The surface that the binder covers on its target, an HTH arsR-type domain-containing protein, is largely helical and draws on two stretches of the chain. One, near the N-terminus, presents small and aliphatic side chains with a few charges at one end. The other, toward the C-terminus, adds a patch of leucines and an adjoining loop.

Target sequence: MMNAKTVVASLAALAQESRLAIYRQLVEAGPTGLSVGEIGAPLKVSPATLSFHLKALSHAGLVQSRQDGRYLYYSANFERMNGLLGYLTENCCAADGVDCAPSGCGPLRTTKRPAKEQR

Starting sequence of the 88-residue minibinder: MREFESLEEVVRALEERLRARVEEEGGAGNSSTARFILFLLRAIARAPGFPELRIEAAKVARILAKQFDPPFYEEVDDLFEVLFRLLQ

Folding the sequences together gives this model.
Amino acid sequence: MMNAKTVVASLAALAQESRLAIYRQLVEAGPTGLSVGEIGAPLKVSPATLSFHLKALSHAGLVQSRQDGRYLYYSANFERMNGLLGYLTENCCAADGVDCAPSGCGPLRTTKRPAKEQR
Amino acid sequence: MREFESLEEVVRALEERLRARVEEEGGAGNSSTARFILFLLRAIARAPGFPELRIEAAKVARILAKQFDPPFYEEVDDLFEVLFRLLQ
């Protein structure tokens, strides 16, 4: 279970529009992740800014990188996100009990997808 | 907008508006981002000894609300402004 200090660090890394957008993009891409070029293509940030954001996310344990030939890939760390959700839901589910439905306690995903993803 | 005297009141107002929005869109099953926002809001109210947690949770909640449902965010941006004022 994550401790409060690690939760704060994770939230701090996500508390920036570009970093949160990058992270959600990597979650959507799945375990394969995306190359740095692919991540940067839809963003209006310099390569140096992108590198800074990716390092910040990596330092918080939210993403990891791998070298594949000459390309550097990033992917989301789903275990860290599940730990974050577990910390937050533990307080919600234990304290309130009501309306803390299991369907709402699942892992964070890109939720702009239509209902067809419910299968 | 409403005058709010406490962090708990603002958080409750945000939670109520978000829950109502989710119900209006007919999609409890599509609402994992909304549930995450709700959990962040609860953490803000229930972590009095962790000011850093509250601030960062509020920042993430605001950004997610804007990304999740921009029309909804426009309706509640004043509540987020009050929230940040109270967290200072």

The binder's third helix follows the N-terminal stretch. Its L53, E56, V60 and L64 lie along target V8, L11, A15 and L20, while its K66 and Q67 reach target E17 and R24. From the second helix, binder F36, F39 and L40 cover target L85, L88 and T89. All structures and changes in binding described here are predictions of a computational model, not experimental observations. Each trial applies two swaps to the best design so far, called the baseline.

## Trial 1: I63L/F68Y

The predicted consequence of I63L/F68Y is strengthened binding, and the variant becomes the baseline. Leucine covers target A15, Q16, E17 and L20 just as isoleucine does, while the new loop tyrosine grazes target R24. Elsewhere, binder F36 trades target L88 for M81, and binder K66 loses its salt bridge to target E17. These contacts do not single out a cause.

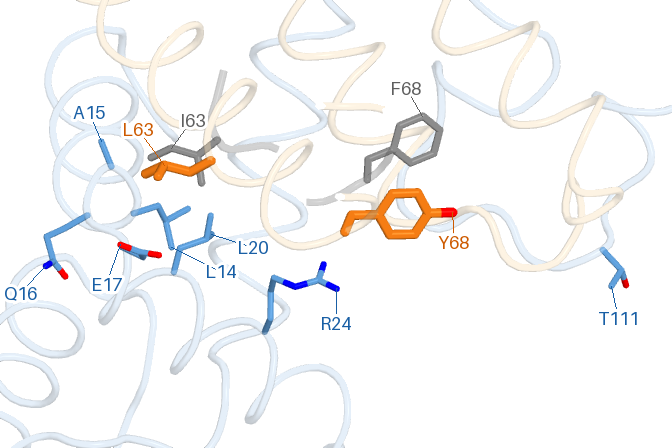
I63L/F68Y, with old side chains in gray, new ones in orange, and target residues including A15, E17, L20 and R24 in blue. Here and below, any dashes link polar atoms that lie close in one sampled model; the description keeps to bonds found in a majority of the models.

## Trial 2: R46N/E56N

Modelled binding by the R46N/E56N variant trails the baseline by far, and no reliable pose emerges. In the baseline, binder R46 forms a salt bridge with target D96, and binder E56 rests against target L11 and A12. Asparagine is neutral and shorter than either, so lost charge and lost reach may both contribute.

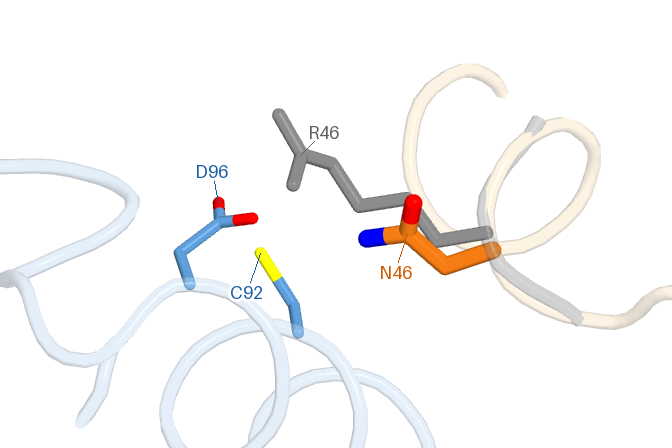
R46N laid onto the baseline pose, beside target C92 and D96.

## Trial 3: A57M/L64D

Judged against the baseline, A57M/L64D is predicted to confer greatly diminished binding, with no dependable placement on the target. Aspartate puts a charge where binder L64 meets target L20 and R24, and the nearby arginine may not repay the loss of nonpolar packing. Methionine adds bulk where alanine only brushes target L11.

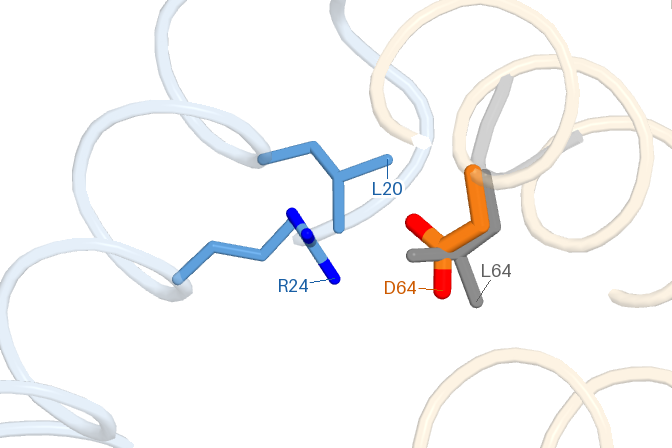
L64D laid onto the baseline pose, beside target L20 and R24.

## Trial 4: A57I/Q67S

A57I/Q67S is computed to be strongly affinity-reducing, and its bound arrangement is uncertain. Binder Q67 hydrogen-bonds to the backbone of target E17 and lies against target L20 and A21, a span probably beyond serine. The branched isoleucine may also crowd the space near target L11.

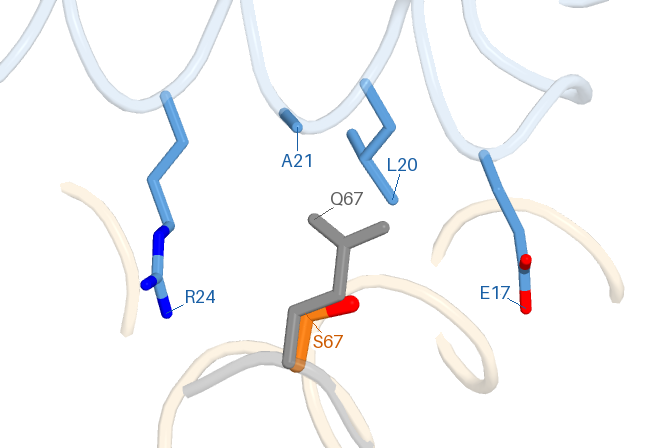
Q67S with target E17, L20, A21 and R24.

## Trial 5: R42K/E56D

The R42K/E56D variant is expected to be a far worse binder than the baseline, and it finds no convincing pose. Both swaps keep their charge but shorten the side chain. Since binder R42 touches target C92 and binder E56 touches target L11 and A12, shape may matter more than charge here. Aspartate is also a poorer helix former than glutamate.

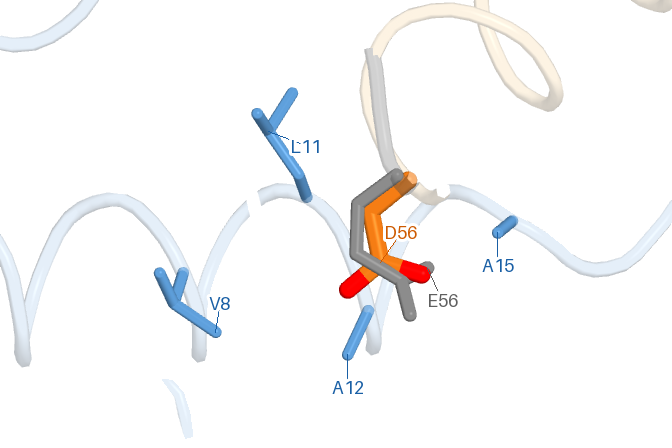
E56D with target V8, L11, A12 and A15.

## Trial 6: L53Q/L64K

L53Q/L64K results in much weaker predicted binding, without a well-defined complex. The two binder leucines sit toward opposite ends of the third helix, L53 on target V8 and L64 on target L20 and R24. Polar replacements plausibly loosen both hydrophobic contacts, and lysine would bring a positive charge near the target arginine.

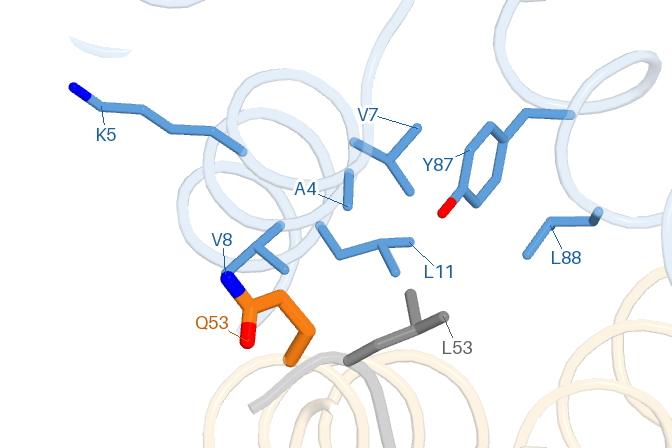
L53Q laid onto the baseline pose, among target residues including A4, V7, V8 and L11.

## Trial 7: L64M/Q67R

Computed binding by the L64M/Q67R variant falls short of the baseline, and the pose shifts. Methionine holds target L20 but gives up R24, against which binder Y68 now settles. Arginine only skims target E17 and A21, without glutamine's backbone hydrogen bond. The salt bridge from binder R46 to target D96 also disappears, and these losses together may explain the decline.

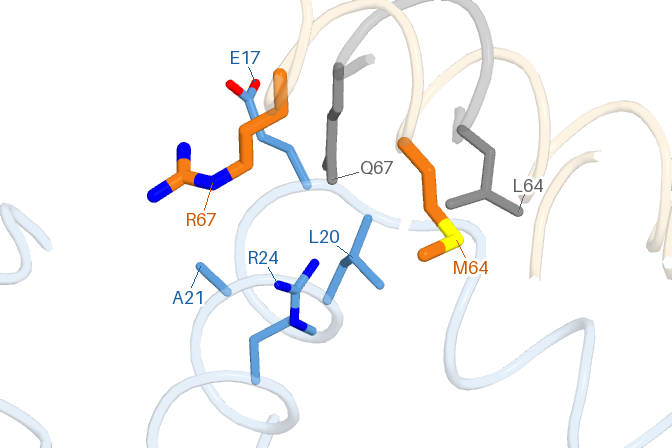
L64M/Q67R with target E17, L20, A21 and R24.

## Trial 8: A57V/V60I

Relative to the baseline, A57V/V60I confers sharply diminished binding in the model, which cannot place the variant with confidence. Binder V60 nestles among target L11, L14 and A15, and binder A57 lies a helical turn away at the edge of target L11. Both swaps add only a little nonpolar bulk, which suggests that this region has little room to spare.

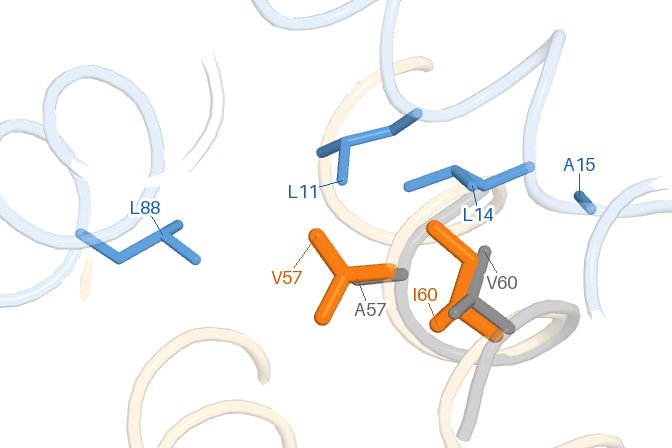
A57V/V60I with target L11, L14, A15 and L88.

## Trial 9: E56G/L64V

The prediction marks E56G/L64V as strongly affinity-reducing and leaves the pose unresolved. Glycine removes the side chain that covers target L11 and A12, and valine has less reach than leucine toward target L20 and R24. Both also favor helices less than the residues they replace, so the third helix itself may suffer.

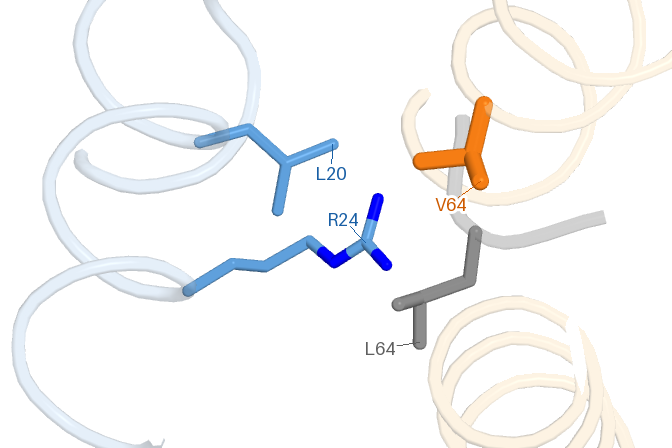
L64V with target L20 and R24.

## Trial 10: F39I/E56Q

The F39I/E56Q variant is predicted to be a better binder than the baseline, and both swaps are carried forward. In a shifted pose, isoleucine keeps phenylalanine's contacts with target L85 and T89 and adds L88. Glutamine stays on target L11 and A12, offering glutamate's length without a charge beside nonpolar residues. Either change could account for the gain.

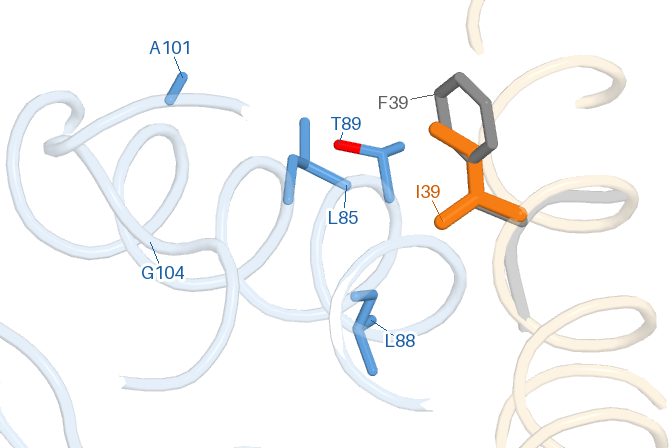
F39I with target residues including L85, L88 and T89.

## Trial 11: A57Y/Y68E

The modelled consequence of A57Y/Y68E is greatly weakened binding, with no trustworthy pose. In the current baseline, binder Y68 leans on target R24 and hydrogen-bonds to it. Glutamate could pair with that arginine but lacks the ring. Tyrosine is also the fourth larger replacement for binder A57 to accompany a lost pose, which suggests crowding near target L11.

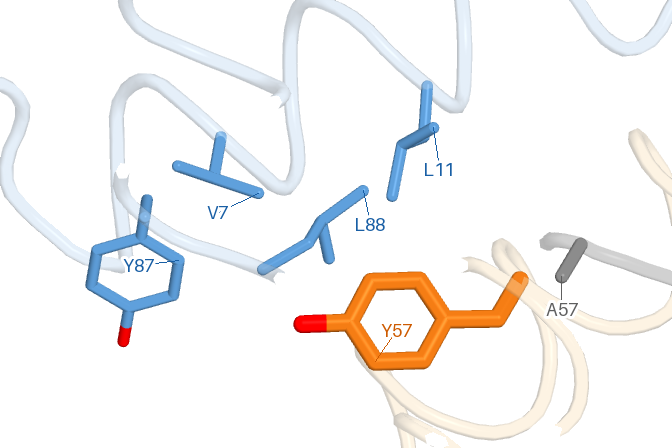
A57Y with target V7, L11, Y87 and L88.

## Trial 12: E52M/Q56F

Predicted binding by the E52M/Q56F variant lags far behind the baseline. Methionine retains the contact with target V8, and phenylalanine touches V8 as well as target L11 and A12. The contacts do not explain the loss, but they show that more hydrophobic contact need not improve a design.

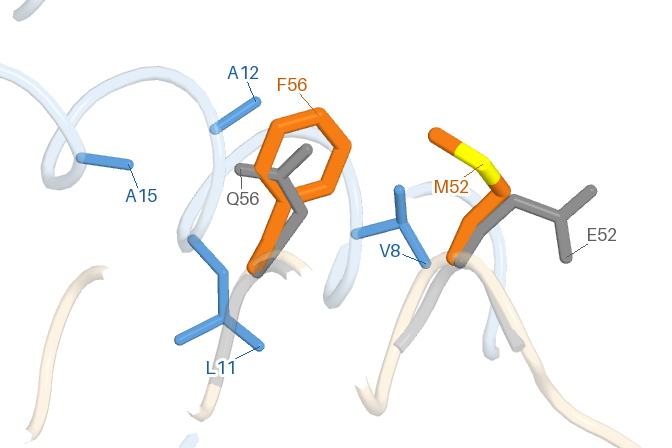
E52M/Q56F with target V8, L11, A12 and A15, the old binder laid onto the new pose.

## Trial 13: E52K/Q67E

Judged against the baseline, E52K/Q67E confers essentially no change in computed binding and is not retained. Lysine keeps the contact with target V8 despite the charge reversal. Glutamate loses glutamine's backbone hydrogen bond and sits near the like charge of target E17. As the pose shifts, binder F36 leaves target M81, while binder Y68 gains target L20, perhaps offsetting these costs.

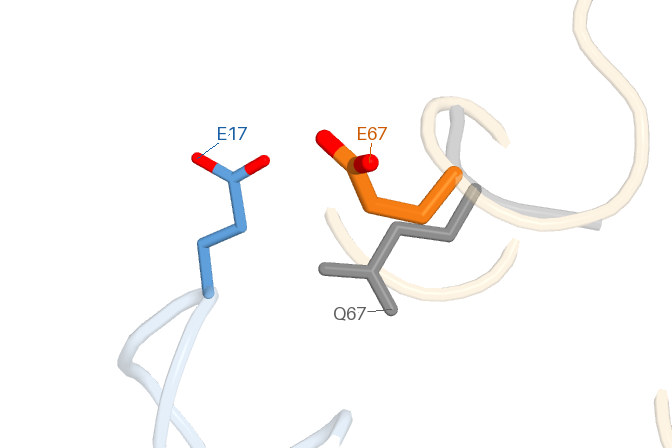
Q67E beside target E17, the old binder laid onto the new pose.

## Trial 14: T33D/A47N

T33D/A47N is predicted to be affinity-enhancing and becomes the baseline. On the second helix, threonine hardly reaches target R24, whereas aspartate forms a salt bridge with it. Binder position 47, in a loop, makes no steady contact before or after. Binder F36, L64 and Q67 gain contacts with target L14, R24 and A21 respectively, while binder L53 leaves target V8. The salt bridge is a plausible cause, although neither swap is tested alone.

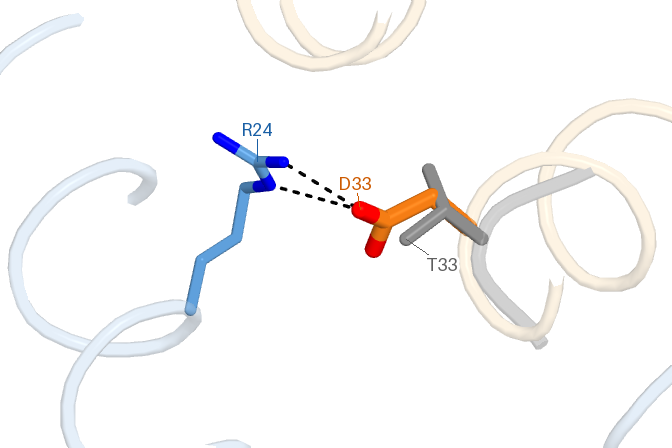
T33D beside target R24, the old binder laid onto the new pose.

## Trial 15: R46K/E52R

The R46K/E52R variant is modelled as about as good a binder as the baseline, which stays in place. Lysine keeps target C92 but loses A95, and arginine takes over glutamate's contact with target V8. Binder position 52 again appears indifferent to the sign of its charge, perhaps because the aliphatic stem makes the contact.

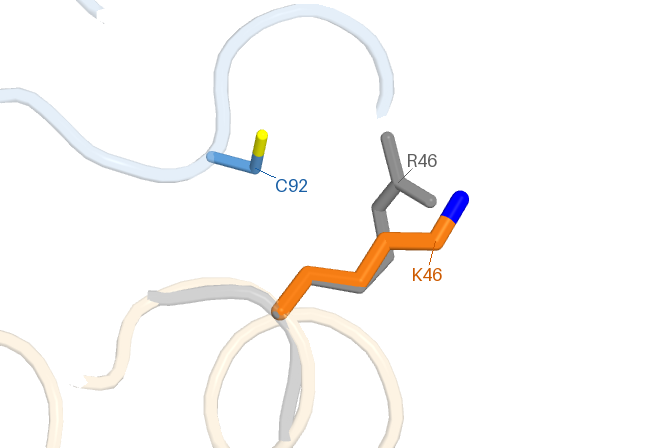
R46K beside target C92, the old binder laid onto the new pose.

## Trial 16: R35I/I39Y

R35I/I39Y leads to weakened binding in the prediction. Binder R35 lies along P107 and L108 of the target loop, whereas isoleucine only grazes the latter. Tyrosine keeps target L85, L88 and T89 and adds G106, but the pose shifts, and binder F36, A43 and Q67 lose target M81, L88 and R24 respectively. The larger ring may displace its neighbors, and the looser hold on the loop may add to the cost.

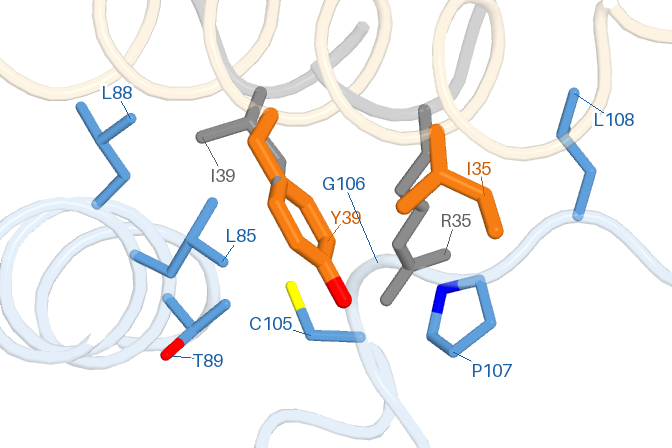
R35I/I39Y with target residues including L85, L88, T89, P107 and L108.

## Trial 17: S31M/L63A

Expected binding by the S31M/L63A variant resembles that of the baseline, and the swaps are not kept. Alanine surrenders leucine's contacts with target A15, Q16 and E17 and merely brushes L20. Methionine reaches target L108 from a binder loop where serine has no steady partner. The two effects may cancel, or both may be small.

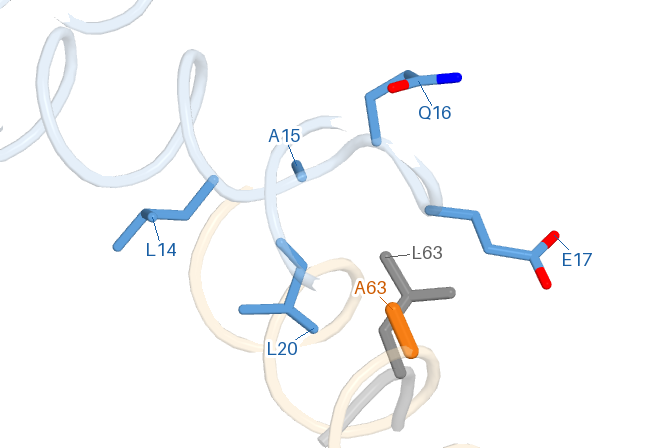
L63A with target L14, A15, Q16, E17 and L20.

## Trial 18: R35E/Q56G

Compared with the baseline, R35E/Q56G confers much poorer predicted binding, and no credible pose is found. Glutamate shortens the side chain facing target P107 and L108 and reverses its charge. Glycine, as in trial 9, removes the cover over target L11 and A12 and may destabilize the binder's helix.

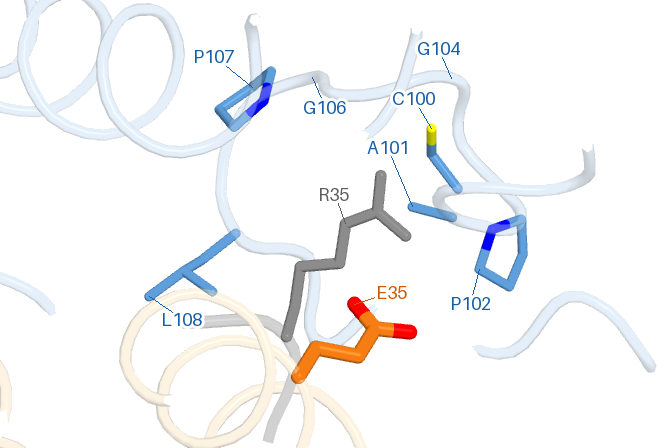
R35E with target residues including C100, G104, P107 and L108.

## What the target asks of a binder

The best design overall comes from trial 14 and carries T33D/F39I/A47N/E56Q/I63L/F68Y. It is predicted to bind far better than the starting design, with a confidently modelled interface.

Final sequence: MREFESLEEVVRALEERLRARVEEEGGAGNSSDARFILILLRAIARNPGFPELRIQAAKVARLLAKQYDPPFYEEVDDLFEVLFRLLQ

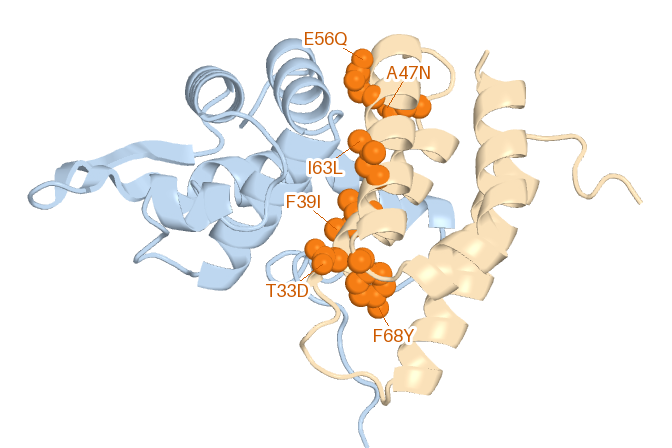
The whole final complex, with the target in pale blue, the binder in pale orange and the side chains that differ from the start as orange spheres.

The predictions favor a closely fitted nonpolar center, although the paired swaps make each positional preference an inference. Binder F36, I39 and A43 cover the patch around target L85 and L88, while binder V60 and L64 cover target L11, L14, A15 and L20. Beside them, binder position 56 fares best with glutamine, which is long and neutral, and position 57 with alanine.

Around this center, the predictions favor polar side chains that can reach a partner: binder D33 for target R24, binder Q67 for the backbone of target E17 and A21, and binder R35 for the target loop. Other binder positions appear more tolerant, with arginine or lysine accepted at 46, a long side chain of either charge at 52, and alanine at 63, at least alongside S31M.

The changes to avoid in the binder, according to the model, are added bulk at 57 and 60, shorter or aromatic side chains at 56, and replacement of L64, especially by a charged or smaller residue.